# Engineering an antibody Fv against a PepSY domain-containing protein

The target is a PepSY domain-containing protein: MATQKEVLENLVNQDEVLYWAHKNGVNLEAFSGGFYVDHEWQVNIDTEGKIVSVERRLDEPREL

The starting Fv has a heavy chain (HC) and a light chain (LC), each numbered sequentially: VH: DVHLQESGPGLVKPSQSLSLTCYVTGYSDDDLYYETWIRQFPGNKLEWMGYIITESIIDYNPSLKNRISITRDTSKNQFFLKLNSVTAEDTASYYCAARLVDPYVFKEYWGQGTTLTVSS VL: QIVLTQSPAIMSASPGEKVTLTCSASSTVSSYPLYWYQQKPGSSPKLWIYSTSNLASGVPARFSGSGSGTSYSLTISSLEAEDGASYFCHQDSSGRWTFGGGTKLEIK

A model of the two together, with the target as the first chain:
Amino acid sequence: MATQKEVLENLVNQDEVLYWAHKNGVNLEAFSGGFYVDHEWQVNIDTEGKIVSVERRLDEPREL
Amino acid sequence: DVHLQESGPGLVKPSQSLSLTCYVTGYSDDDLYYETWIRQFPGNKLEWMGYIITESIIDYNPSLKNRISITRDTSKNQFFLKLNSVTAEDTASYYCAARLVDPYVFKEYWGQGTTLTVSS
Amino acid sequence: QIVLTQSPAIMSASPGEKVTLTCSASSTVSSYPLYWYQQKPGSSPKLWIYSTSNLASGVPARFSGSGSGTSYSLTISSLEAEDGASYFCHQDSSGRWTFGGGTKLEIK
Repeated sequence: MATQKEVLENLVNQDEVLYWAHKNGVNLEAFSGGFYVDHEWQVNIDTEGKIVSVERRLDEPREL
Repeated sequence: DVHLQESGPGLVKPSQSLSLTCYVTGYSDDDLYYETWIRQFPGNKLEWMGYIITESIIDYNPSLKNRISITRDTSKNQFFLKLNSVTAEDTASYYCAARLVDPYVFKEYWGQGTTLTVSS
Repeated sequence: QIVLTQSPAIMSASPGEKVTLTCSASSTVSSYPLYWYQQKPGSSPKLWIYSTSNLASGVPARFSGSGSGTSYSLTISSLEAEDGASYFCHQDSSGRWTFGGGTKLEIK
């Protein structure tokens, strides 16, 4: 069973992320550089729509 | 079968906002679309203005970024263009289009276009 | 932003001739395919070719597309009178679409 990160890492471009999320009922939020997936993963997308990286969302609001 | 049709005022005065509606029929509930606005200037040049996919997934041509708003109403199968602070340079034919979000299947539908003139 | 250049802006040809329209990109079109649209006066643009070389539904077999990198073309193997139209190349990058300036093909 592939993890969500593994699924995202095998996607190539913006259309694949949009299609996959829509078909699977996965939450997407857009930001200027890509998508947040289920509030947990950050999918970074270049200006040509290609996925460049998938990272755990490290910019979550933090209160010290 | 998907059909799109633009509707708007035809004439807008300089410095006002133009507002257009795209009426859509034939969407499948299972499909997602780039709901898109494109305009064609006198002289035939085409310009992509922006799209909306969901209420939170929107992108705009950087040249229009501070003047443009695209919104949608899923309950009525409509999406909207608003362009603020228009000048004569915004005179064009305006098209709405829908491009299927599918990495394996390409489908795209265009409205017939509506001419919008910016004049005193 | 990728600029697409189409030359010439106007081209004339007779029925039966082979016609090639060109589209040059300012930089390599990456993994995203290039598109062609046909537009007749009074009508919206119609998708004609997608993914560089695939004909849209209903497009006659005399049309073909080719190219890679920064150089793309649309070819009509034997021109028909109904092929008179403007042809635009188009590319999609991150959903930031650009169009070429178009070539108007006039039938002699």

All structures and outcomes here are computed predictions, not laboratory measurements.

Round 1. HC S56L: no predicted change in binding. The serine, in CDR-H2, only grazes target L28 and A30. Leucine offers more hydrophobic surface but finds no lasting partner, and neighbouring HC I57 loses contact with target L18. The starting design remains the baseline.

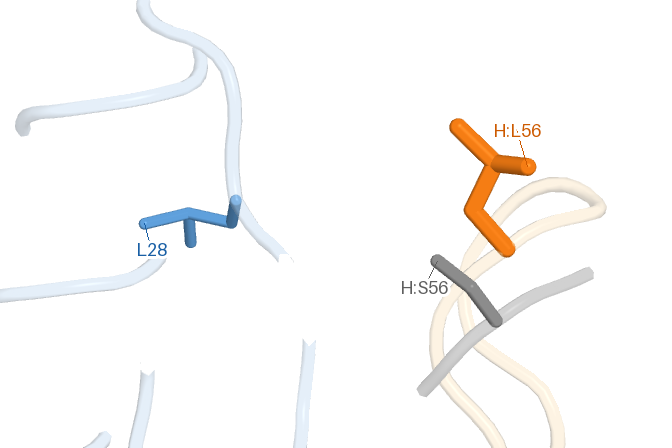
HC S56L near target L28, with the old side chain in gray, the new one in orange and the target in blue. Dashes in these pictures mark polar contacts in a single prediction; the description keeps to bonds found in a majority of the models.

Round 2. Were the binder to take on HC D30T/S56L, the predicted result would be unchanged binding. HC D30, in CDR-H1, hydrogen-bonds to target H22 through its backbone, and threonine keeps that bond, which may explain the tolerance. HC L56 behaves as before, and neither swap is kept.

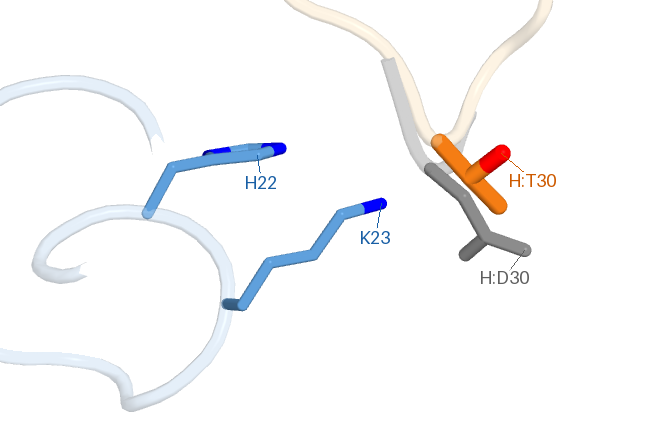
HC D30T beside target H22 and K23.

Round 3. The HC K107M/LC S93L variant is expected to bind the target more tightly than the baseline. HC 107, in CDR-H3, makes no stable target contact as either residue, while LC 93, in CDR-L3, rests against target E48 as both. The new contacts arise elsewhere: HC S56 now meets target E29 and forms a backbone-to-backbone hydrogen bond with target A30. The benefit may thus be indirect, and this round cannot assign it to either swap. Both enter the baseline.

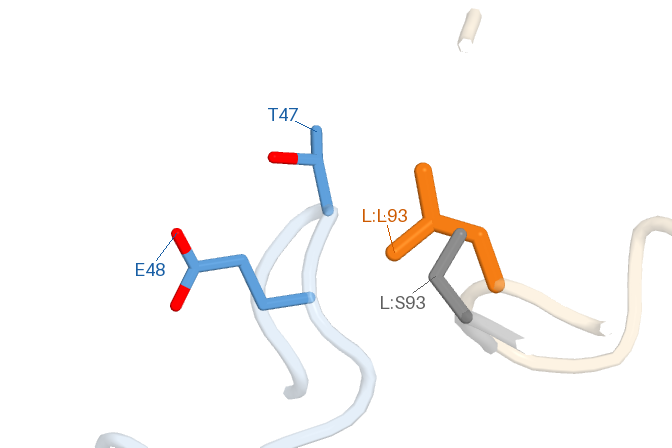
LC S93L beside target T47 and E48.

Round 4. HC L32I appears to impair predicted binding severely. The leucine, in CDR-H1, lies against H22 on a target helix. Isoleucine branches closer to the backbone and may fit there poorly, but the variant cannot be placed reliably on the target, so its contacts are unknown. The leucine stays.

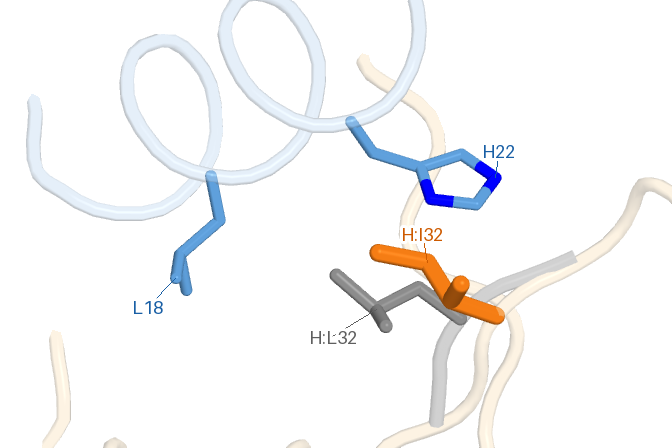
HC L32I with target L18 and H22.

Round 5. HC Y51D/S56Y: a worse binder in the prediction. In the baseline, HC Y51 of CDR-H2 hydrogen-bonds to target Q14, and HC S56 lies along target E29 and A30. A short aspartate may fail to reach the glutamine, or a bulky tyrosine may crowd the serine's site. The modelled complex is too uncertain to tell, and both swaps are dropped.

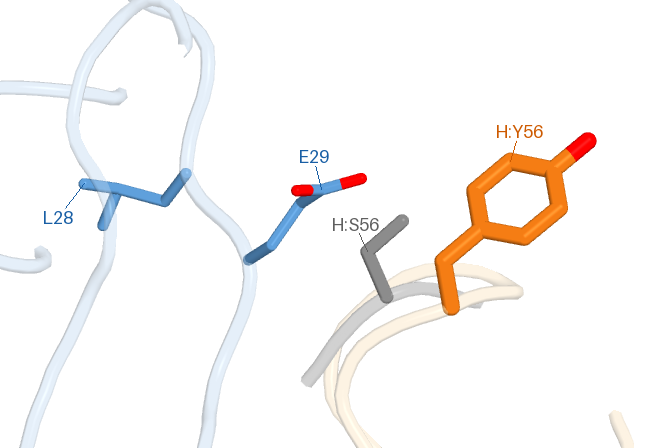
HC S56Y near target L28 and E29, with the variant laid onto the earlier design's pose.

Round 6. Were the binder to take on HC P103R/LC L93R, the result would be a large predicted loss of binding. HC P103, in CDR-H3, nestles against target E16 and Y19, and LC L93 against target E48. Arginines might seem natural partners for these glutamates, yet no dependable binding arrangement emerges. Lost proline rigidity or added bulk could be responsible. The baseline stands.

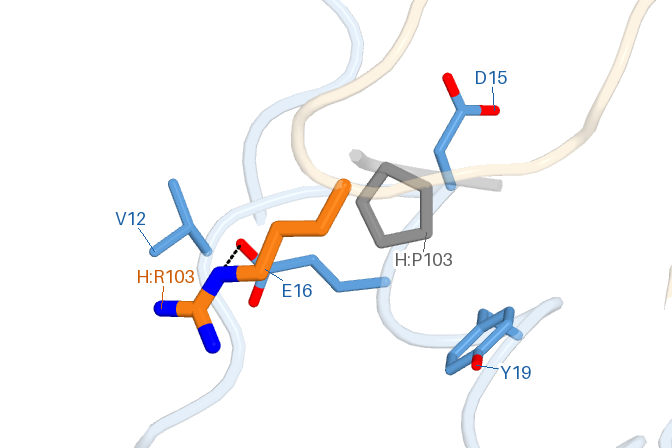
HC P103R with target V12, D15, E16 and Y19.

Round 7. The HC Y34E/LC Y32F variant is predicted to bind far less tightly than the baseline. HC Y34, in CDR-H1, hydrogen-bonds to target Q14 and D15 and presses against D15 and L18. LC Y32, in CDR-L1, touches target E48. Glutamate removes an aromatic ring and brings negative charge toward target D15, a plausible cause. However, the variant's placement is uncertain, and the lost LC hydroxyl may also matter. Both tyrosines stay.

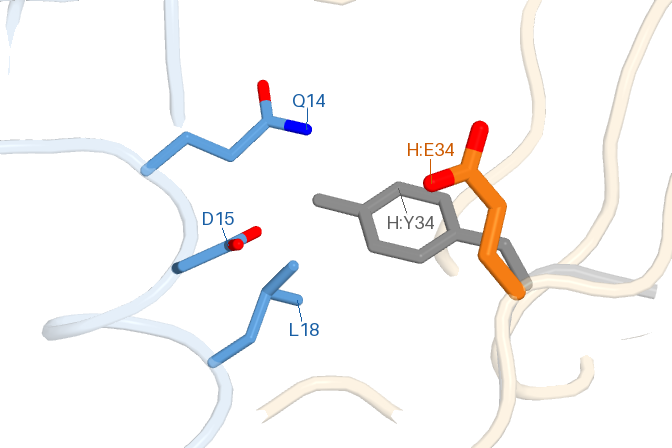
HC Y34E with target Q14, D15 and L18, the variant superimposed on the earlier design's pose.

Round 8. LC V29I/L93S appears to have no effect on predicted binding. LC 29, in CDR-L1, has no persistent target contact before or after, and the restored LC S93 only skims the target loop at T47, E48 and G49. Tolerance of this reversal hints that HC M107 matters more to the gain in round 3, although the accompanying swap clouds the comparison. The baseline is unchanged.

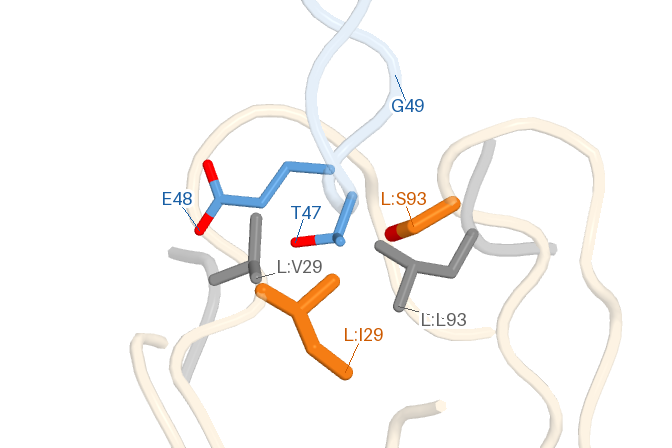
LC V29I/L93S with target T47, E48 and G49.

Round 9. HC F106Y: a far better binder by prediction. Neither ring makes a lasting target contact from this CDR-H3 position, but HC R99 gains a salt bridge with target D15. The added hydroxyl may shift or steady the loop so that the arginine reaches its partner. The swap joins the baseline.

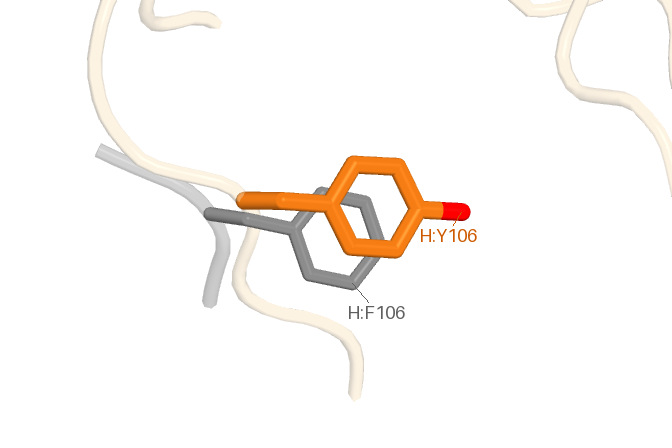
HC F106Y, with no target residue close enough to be drawn.

Round 10. Were the binder to take on HC I57L, the expected result would be weaker binding. The isoleucine, in CDR-H2, sits in a hydrophobic patch formed by target L18, L28, A30 and F35. Leucine keeps most of it but trades target L18 for E29, perhaps a poorer match for a nonpolar side chain. The swap is set aside.

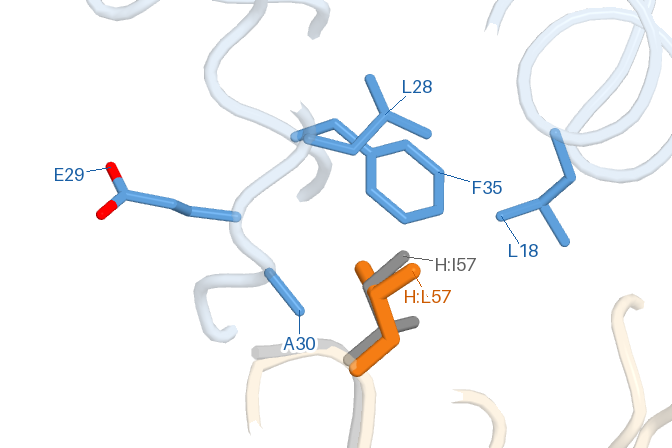
HC I57L among target L18, L28, E29, A30 and F35.

Round 11. The HC Y106F/LC L93S variant should, as modelled, bind less tightly than the baseline. HC 106 still makes no stable contact, but the salt bridge from HC R99 to target D15 disappears, mirroring round 9. LC S93 engages target E48 more than the leucine does, and LC S94 picks up target T47. Meanwhile, LC Y32 and LC S94 lose hydrogen bonds to target E48 and Q14, respectively. Rounds 8 and 9 make the HC reversal the likelier cause. Neither swap is kept.

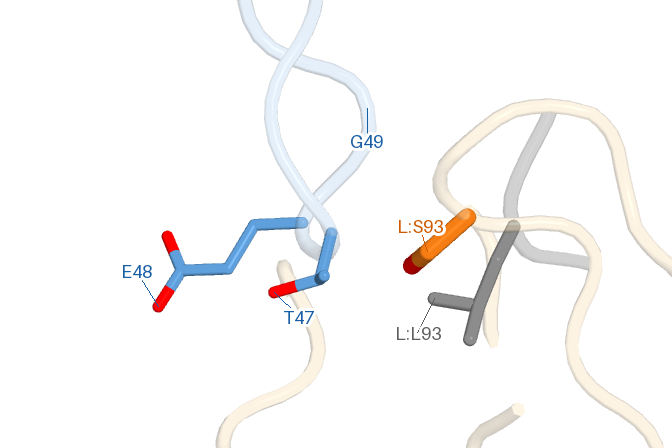
LC L93S beside target T47, E48 and G49.

Round 12. LC Y32N/L93Y appears to leave predicted binding about the same. LC Y32 lies against target E48 and hydrogen-bonds to the backbone of E48 and G49, whereas asparagine merely brushes target E48 and K50. The new LC Y93 makes fuller contact with target E48 than leucine does, possibly offsetting the loss. The baseline holds.

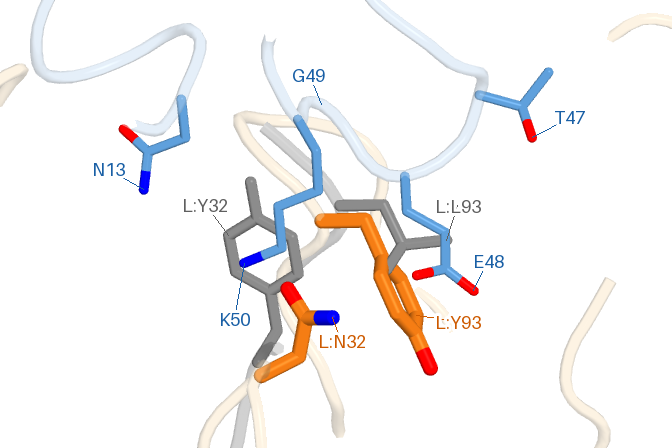
LC Y32N/L93Y with target N13, T47, E48, G49 and K50.

Round 13. HC S56L/I57L: a better predicted binder. HC L56 settles onto target L28, which the serine only grazes, while HC L57 gives up the isoleucine's close packing and just skims target Q14, A30 and F35. Elsewhere, HC D31 gains a salt bridge with target K23, and HC Y34 loses contact with target L18. Alone, the first swap is neutral on an earlier baseline and the second is harmful on this one, so together they may seat the loop differently. Both are carried forward.

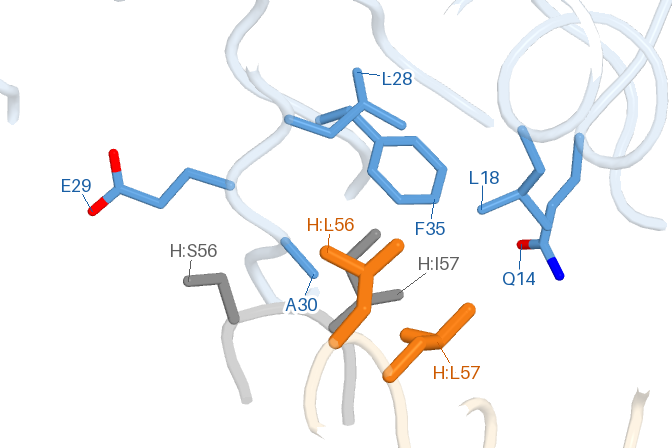
HC S56L/I57L with target Q14, L18, L28, E29, A30 and F35.

Round 14. Were the binder to take on HC D102E/LC Y32N, predicted binding would fall sharply. HC 102, in CDR-H3, touches target Y19 as either acid, but LC N32 loses the tyrosine's hold on target E48 and K50. Although HC L32 gains contact with target L18, HC R99 loses its salt bridge to target D15 and HC Y104 leaves target Y19. The longer acid may disturb CDR-H3, or the asparagine may cost more without the LC Y93 of round 12. Both swaps are discarded.

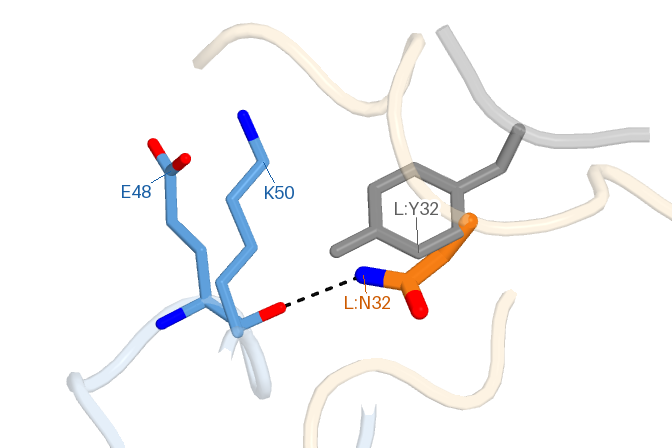
LC Y32N beside target E48 and K50.

Round 15. The LC S30D/L93I variant is expected to bind about as well as the baseline. In CDR-L1, aspartate forfeits the serine's faint contact with target E48 and K50, while LC I93 meets target E48 more fully than leucine does. HC L56 adds contact with target E29 and LC S94 hydrogen-bonds to the target E48 backbone, but LC Y32 slips off target K50. These shifts may roughly cancel, and the baseline is retained.

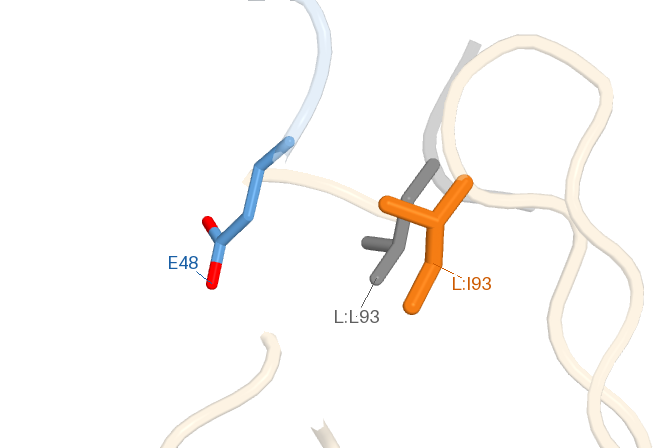
LC L93I beside target E48.

The best design comes from round 13, carries HC S56L/I57L/F106Y/K107M and LC S93L, and is predicted to bind far better than the start: VH: DVHLQESGPGLVKPSQSLSLTCYVTGYSDDDLYYETWIRQFPGNKLEWMGYIITELLIDYNPSLKNRISITRDTSKNQFFLKLNSVTAEDTASYYCAARLVDPYVYMEYWGQGTTLTVSS VL: QIVLTQSPAIMSASPGEKVTLTCSASSTVSSYPLYWYQQKPGSSPKLWIYSTSNLASGVPARFSGSGSGTSYSLTISSLEAEDGASYFCHQDLSGRWTFGGGTKLEIK

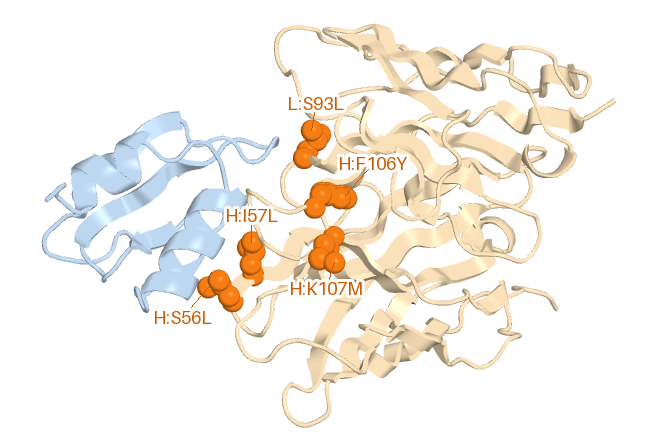
The final complex, with the target in pale blue, the binder in pale orange and side chains that differ from the start as orange spheres.

The predictions favor a binder that covers the target's helical stretch from Q14 to K23 with mixed chemistry. Tyrosines at HC 34 and 51 supply hydrogen bonds around target Q14 and D15, while HC R99 and HC D31 pair with the opposite charges of target D15 and K23. HC L32 and the HC 30 backbone hold target H22, and HC V101, D102, P103 and Y104 cover target E16, L18 and Y19. Beyond the helix, the predictions favor leucines together at HC 56 and 57 near target L28, and a tyrosine, supplied by LC 32, against the target loop around E48. Tyrosine is strongly preferred to phenylalanine at HC 106 despite its lack of direct contact, and HC M107 may also help indirectly. LC 93 tolerates several uncharged side chains.

The predictions argue against isoleucine at HC 32 and against HC I57L without its partner. They also disfavor the paired swaps that put charge at HC 34, 51 or 103 or lengthen HC D102, although no single swap in those pairs is isolated as the cause.